User: A phenylalanine on a loop of thioredoxin from Thioalkalivibrio sits among the side chains of a 92-residue minibinder. What does the rest of that interface look like?

Target: MSQSSSADKPGASGDLPALDAGGFHHRLQEVPGAAVVLFTRRGCSACHAMGDALRRWQVEGDAPALFCVDAEVDTALVREFEVFHLPALFVFVDGEYHGPLQTPPRVPLLRQALQARLRLPPEEAP

Starting binder: QLSEETLRYLAREYIGYFKGYVEVEAIEVIPEENIAVARVRDKSGDYRYDIYEFDENGELLFWGEVLLPDVEPLDEKRAREIAEYYRRRLRQ

Computed backbone of the complex, before any changes:
Amino acid sequence: MSQSSSADKPGASGDLPALDAGGFHHRLQEVPGAAVVLFTRRGCSACHAMGDALRRWQVEGDAPALFCVDAEVDTALVREFEVFHLPALFVFVDGEYHGPLQTPPRVPLLRQALQARLRLPPEEAP
Amino acid sequence: QLSEETLRYLAREYIGYFKGYVEVEAIEVIPEENIAVARVRDKSGDYRYDIYEFDENGELLFWGEVLLPDVEPLDEKRAREIAEYYRRRLRQ
């Protein structure tokens, strides 16, 4: 049910709302609770698998707010978060950076990884 | 720790499972890390490194591409450099 703001646009991962460098931090600060951001690119098979898993999670109804960033376009965000692999997942809580997720692209593992990450203290943003 | 033969088998299975959207030029394995690295070419002709990390039972822990400025031809030394880069970033 999470509705994107009118400023959100379709992202590189299909139905996930896209964020760019100009709106990234402002948009995330509008999201209460947990949000997960996928760094992705067109042509990345692993990214497509992760995107598919995230969309299935939305259908299951207990996903956090989900967003994506096009890593080929938003190189400033790639540098800011020191992205070294794709797909890359980052958790935000109440608009504040919380930490990365590292998980295979399967809903049960995504759910488990998020729950584990949320029990840890927030990391300092890169 | 998975054997070299098992790691190569698992990596090829995952690459093939995704319907061969890329051409696989080379695969190198690092058994002591349970990691396989592949140098692949996408449909546009661009090369990248894919990395696969497995647990002791052969279950996938991670699959993705490593973002490096140069995608040189893959050999054992290069694969170990890539795995070390990946591990340092994950383990902090």

Model: Every structure and outcome here is a computational prediction, and none comes from an assay. That phenylalanine is the target's Phe84. Its loop, which continues through His85 and Leu86, forms backbone hydrogen bonds with the binder's Glu65 and Leu67. Nearby, the binder's Trp63 rests on a target helix at Ser45, Ala46 and Ala49.

User: The binder's Ser44 lies in a loop and has no steady target contact. Where does the S44D mutant land relative to the starting design?

Model: Above it in the predictions, so it becomes the working design. Asp44 makes no lasting contact either. The binder's Tyr86 now meets target Phe84, but the contacts offer no clear explanation.

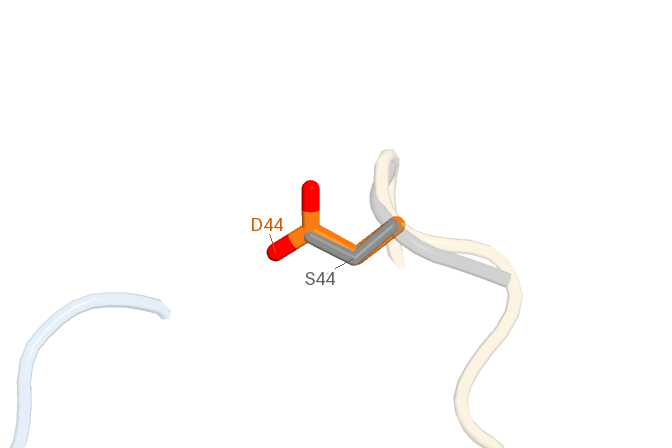
The binder's S44D substitution, with the old side chain gray and the new orange; target residues, blue in the close-ups, are too distant to appear here. The close-ups each come from a single predicted structure, whose polar contacts are dashed; a bond that most other predictions lack is treated as absent in the text.

User: Arg89, on the binder's second helix, lies against target Phe84 and hydrogen-bonds to the Glu82 backbone. How would binding shift with R89H?

Model: It is predicted to weaken, so Arg89 stays. Histidine keeps the Phe84 contact but loses the hydrogen bond, probably because it lacks arginine's reach.

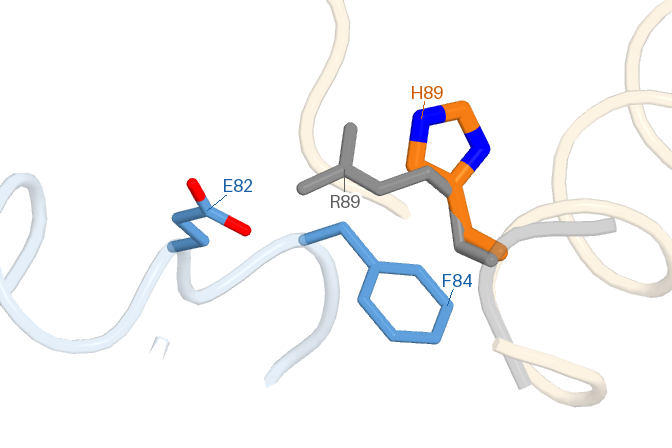
R89H beside target Glu82 and Phe84.

User: Is the interaction likely to be reinforced by R89G, which removes that same side chain?

Model: No, it is predicted to be undermined. Glycine only grazes target Phe84 and His85, and the binder's Tyr86 and Leu90 lose contact with Phe84. Both substitutions at position 89 give up the bond to Glu82, suggesting that it matters.

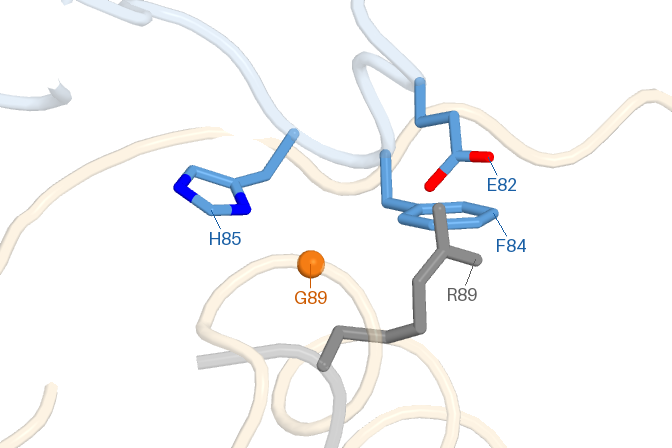
R89G with target Glu82, Phe84 and His85.

User: The binder's loop residue Leu67 touches target Val83, Phe84, His85 and Leu86, and pairs with the Phe84 backbone. Does the L67V mutant bind less well than the working design?

Model: Yes, far less well in the predictions. Valine keeps the backbone bond but no longer reaches Val83, and the binder's Tyr86 leaves Phe84. The shorter side chain seems to fit this stretch poorly.

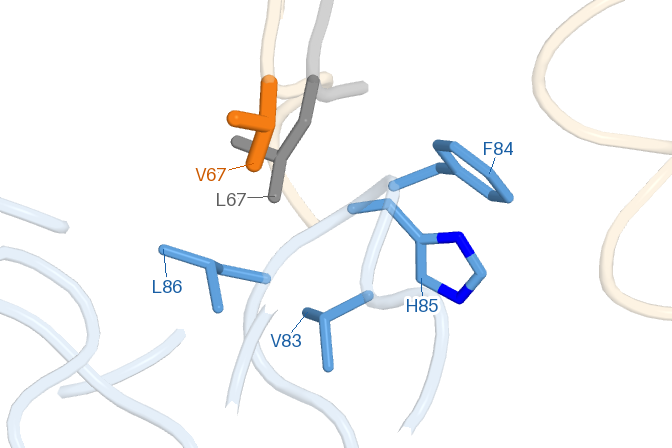
L67V against target Val83 through Leu86.

User: Gly20, in a binder loop, just brushes target Ser45. Claim: the G20D mutant and the working design bind about equally. True or false?

Model: False; the mutant is predicted to bind better, and G20D is carried forward. Asp20 settles against Ser45, plausibly giving this polar spot a partner where glycine has no side chain to offer.

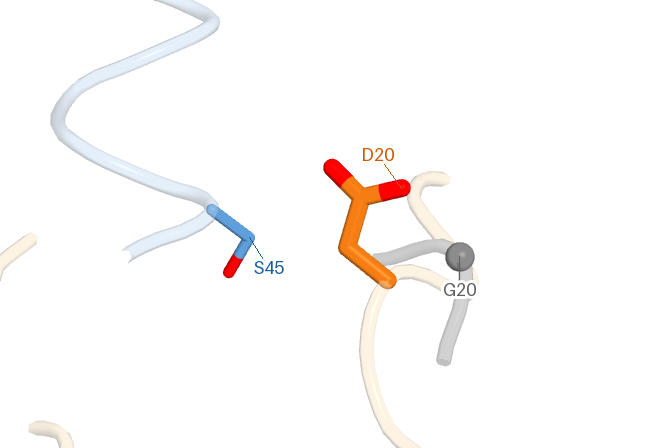
G20D next to target Ser45.

User: The binder's nearby loop residue Phe18 makes only light contact with target Ala49. Where does F18Y land relative to the working design?

Model: Above it in predicted binding, so F18Y joins the working design. Tyr18 lies against target His48, Ala49 and Asp52 and hydrogen-bonds to Asp52, while the binder's Asp20 gains a bond to His48. The added hydroxyl probably anchors the ring along the helix.

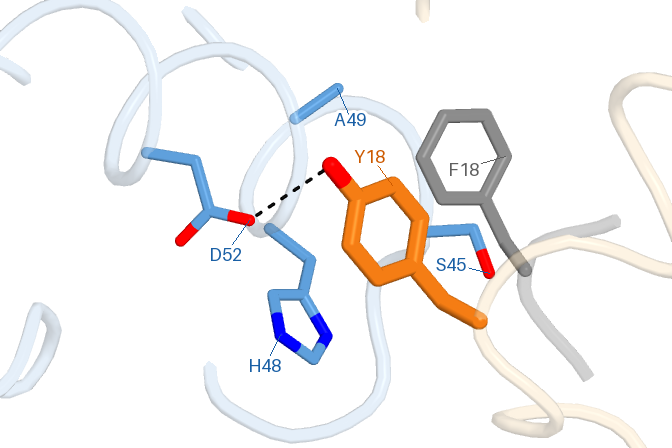
F18Y, with the old binder laid onto the new pose, near target Ser45, His48, Ala49 and Asp52.

User: The binder's Leu67 still spans target Val83 through Leu86. With Asp20 and Tyr18 present, is L67V likely to reinforce the interaction?

Model: No, it is again predicted to undermine it. Valine misses Val83 as before, and the binder also loses Asp20's bond to target His48 and Asp42's salt bridge to target Arg41. Leucine's reach appears useful in both settings.

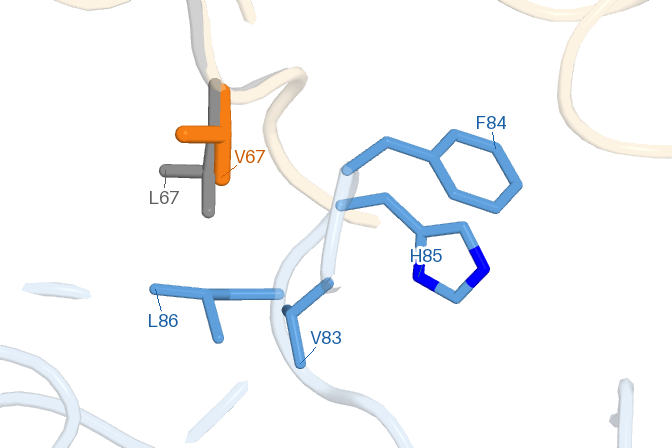
L67V in the binder carrying Tyr18 and Asp20, with target Val83 through Leu86.

User: Leu90, on the binder's second helix, contacts target Phe84 and Gln102. Does the L90W mutant bind less well than the working design?

Model: Yes, computed binding is much weaker. Tryptophan touches target His85 and hydrogen-bonds to Gln102, but it leaves Phe84, and the binder's Arg89 loses its bond to target Glu82. The bulky ring may disturb how this helix sits.

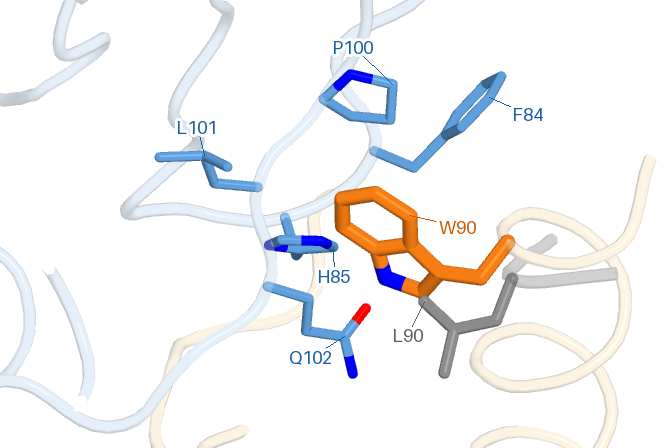
L90W among target residues including Phe84, His85 and Gln102.

User: Arg48, on the binder's third strand, forms a salt bridge with target Glu72 but presses against the like-charged target Arg41. Claim: R48D leaves binding about equal. True or false?

Model: True, the predictions are about equal, and Arg48 stays. Asp48 forms a salt bridge with Arg41 instead. Replacing repulsion with attraction may just offset losing Glu72.

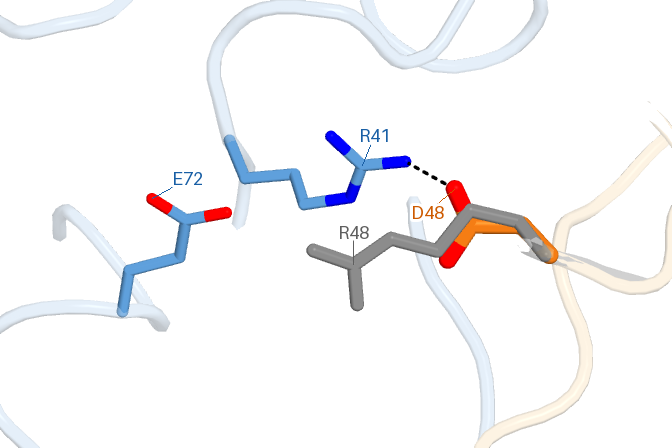
R48D with target Arg41 and Glu72.

User: Glu59, in a binder loop, skims target Arg106. Where does E59P land relative to the working design?

Model: Below it, as computed. Proline has no steady target contact. Losing so faint a touch explains little; proline may instead strain the loop's backbone.

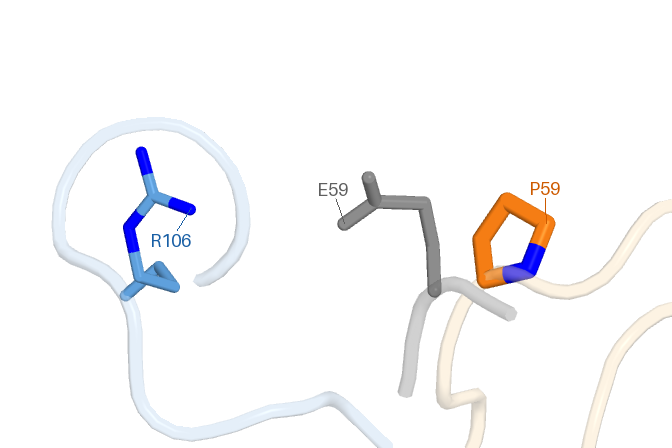
E59P near target Arg106.

User: Phe62, on the binder's fourth strand, rests against target His85 and Gln102. How would binding shift with F62R?

Model: It is expected to weaken sharply. Arginine loses His85 and hardly reaches Gln102. A flexible, charged chain is probably a poor replacement for a flat ring on this surface.

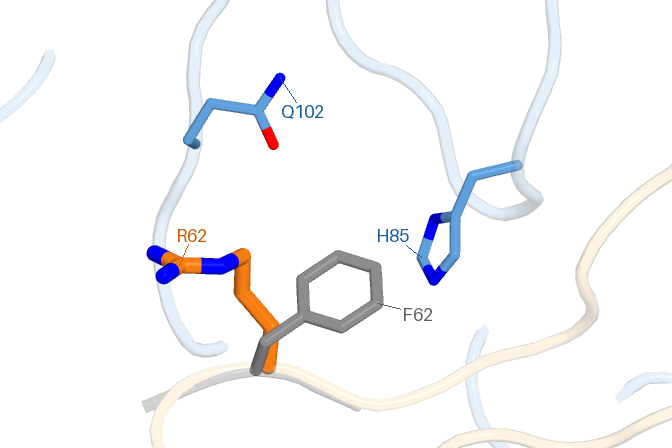
F62R beside target His85 and Gln102.

User: Tyr85, on the binder's second helix, leans on target Phe84. Is Y85W likely to reinforce the interaction?

Model: No, it is predicted to undermine it severely. Tryptophan still meets Phe84, but the binder's Tyr18 loses its hold on target His48 and Asp52. The larger ring may shift the whole binder, with the cost appearing elsewhere.

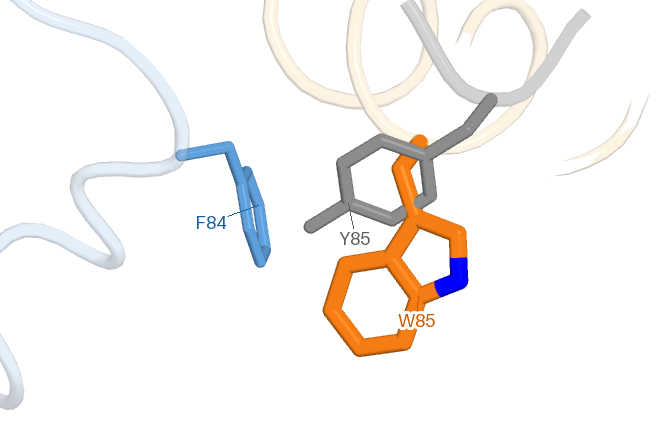
Y85W against target Phe84.

User: Back at the binder's Arg48, next to target Arg41 and Glu72, does the R48Q mutant bind less well than the working design?

Model: No, about as well in the predictions, and Arg48 remains. Glutamine hydrogen-bonds to Arg41, giving up both the repulsion and the Glu72 salt bridge. With positive, negative and neutral side chains faring alike, this position looks tolerant.

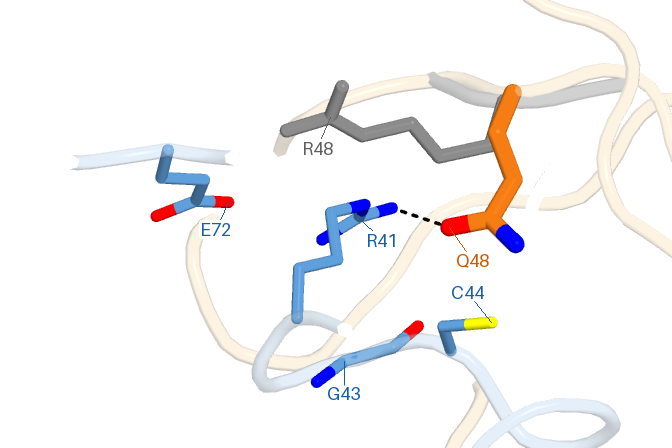
R48Q with target Arg41, Gly43, Cys44 and Glu72.

User: L67T puts threonine where the binder's leucine lines target Val83 through Leu86. Claim: this mutant and the working design bind about equally. True or false?

Model: False; the mutant is predicted to bind far worse. Threonine adds hydrogen bonds to the Val83 and Phe84 backbones but loses the packing against Val83, and the binder's Tyr18 parts from target His48 and Asp52. Like valine, threonine is short and branches near the backbone, and its polar bonds apparently cannot replace leucine's fit.

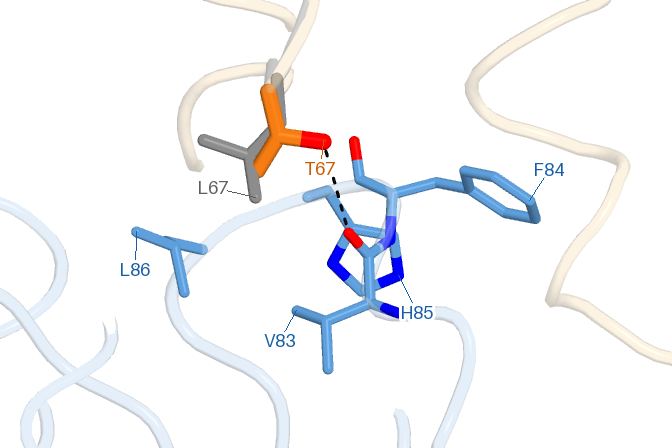
L67T alongside target Val83 through Leu86.

User: The binder's loop residue Tyr21 touches target Ser45 and hydrogen-bonds to its backbone. Where does Y21V land relative to the working design?

Model: Far below it in modelled binding. Valine makes no steady target contact, and the binder's Tyr18 loses target His48, Ala49 and its hydrogen bond to Asp52. Tyr21 probably helps hold this whole loop against the target helix.

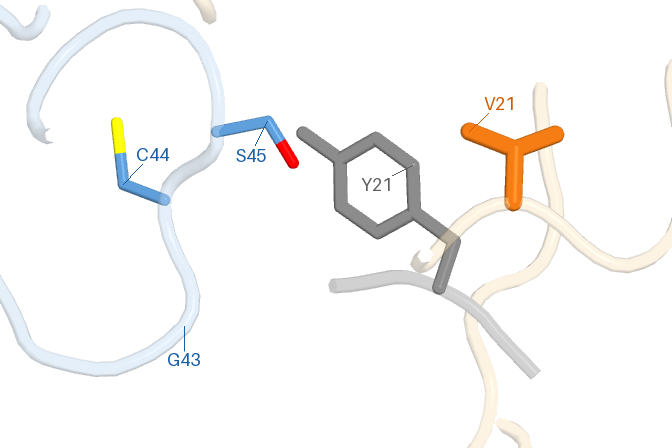
Y21V near target Gly43, Cys44 and Ser45.

User: Glu65, on the binder's fourth strand, forms a salt bridge with target Arg41 and pairs with the Leu86 backbone. How would binding shift with E65Q?

Model: It is not expected to shift, so Glu65 stays. Glutamine keeps the backbone pairing, hydrogen-bonds to target Arg41 and the Gly43 backbone, and touches Cys44. These neutral contacts seem able to stand in for the salt bridge.

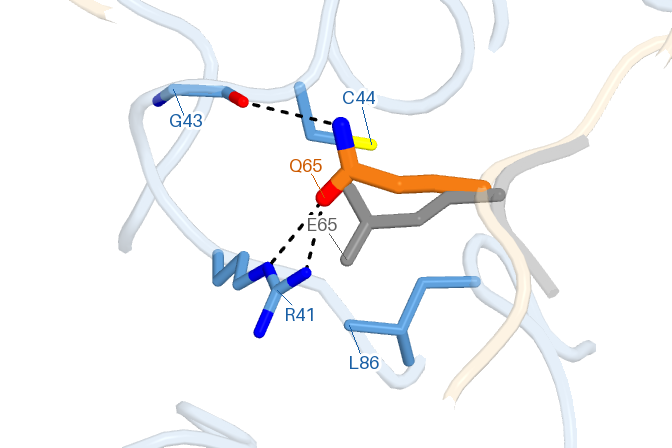
E65Q with target Arg41, Gly43, Cys44 and Leu86.

User: Is the interaction likely to be reinforced by E65G, at that same link to target Arg41 and Leu86?

Model: No, it is predicted to be greatly undermined. Glycine merely brushes target His85 and Leu86. The salt bridge and backbone bond both disappear, as does the bridge from the binder's Asp42 to Arg41. Unlike glutamine, glycine offers Arg41 no partner, and its flexibility may loosen the strand.

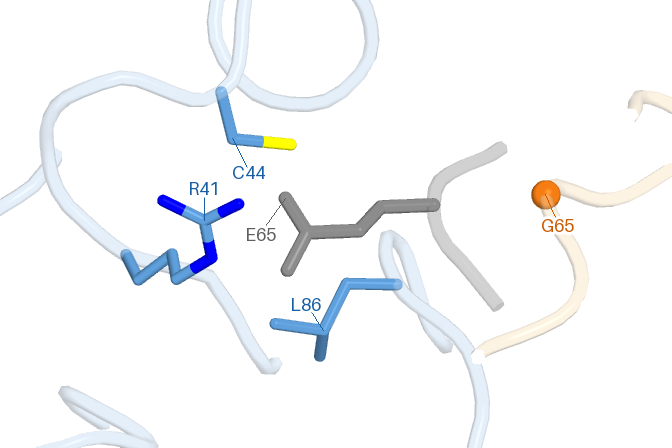
E65G with target Arg41, Cys44 and Leu86.

User: Which design is best overall?

Model: The one carrying S44D, G20D and F18Y, which is predicted to bind far better than the start, with a confidently modelled interface.

Final binder: QLSEETLRYLAREYIGYYKDYVEVEAIEVIPEENIAVARVRDKDGDYRYDIYEFDENGELLFWGEVLLPDVEPLDEKRAREIAEYYRRRLRQ

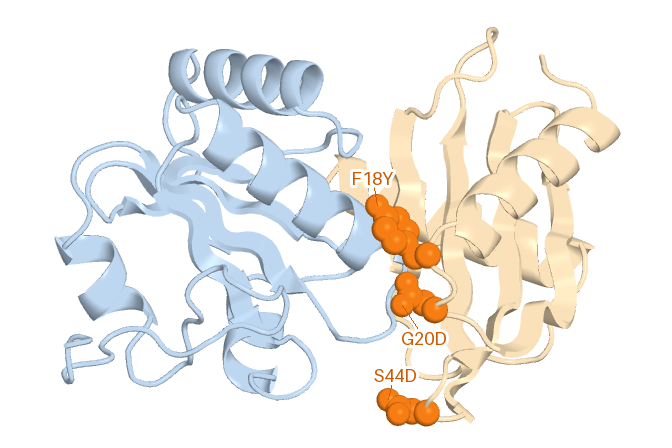
The whole final complex, with the target pale blue, the binder pale orange and the side chains changed by F18Y, G20D and S44D as orange spheres.

User: What does this target want from a binder?

Model: Around the target's Phe84 loop, the predictions favor backbone pairing surrounded by closely fitted side chains: the binder's Leu67 reaching target Val83, its aromatic Phe62 on target His85 and Gln102, and its Tyr85, Tyr86, Arg89 and Leu90 around Phe84. At binder position 65, they favor a polar partner for target Arg41, either glutamate or glutamine.

Along the target helix, they favor side chains that both pack and hydrogen-bond: the binder's Tyr18, Asp20 and Tyr21. Its Trp63 also sits there but, like Tyr86, is untested. Binder position 48 accepts different charges, and aspartate is preferred to serine at 44 for unclear reasons.

The predictions argue against shortening the binder's Tyr21, Leu67 or Arg89, enlarging positions 85 or 90 to tryptophan, and placing arginine at 62, proline at 59 or glycine at 65. They favor new hydrogen bonds that add to the existing packing over those that come at its expense.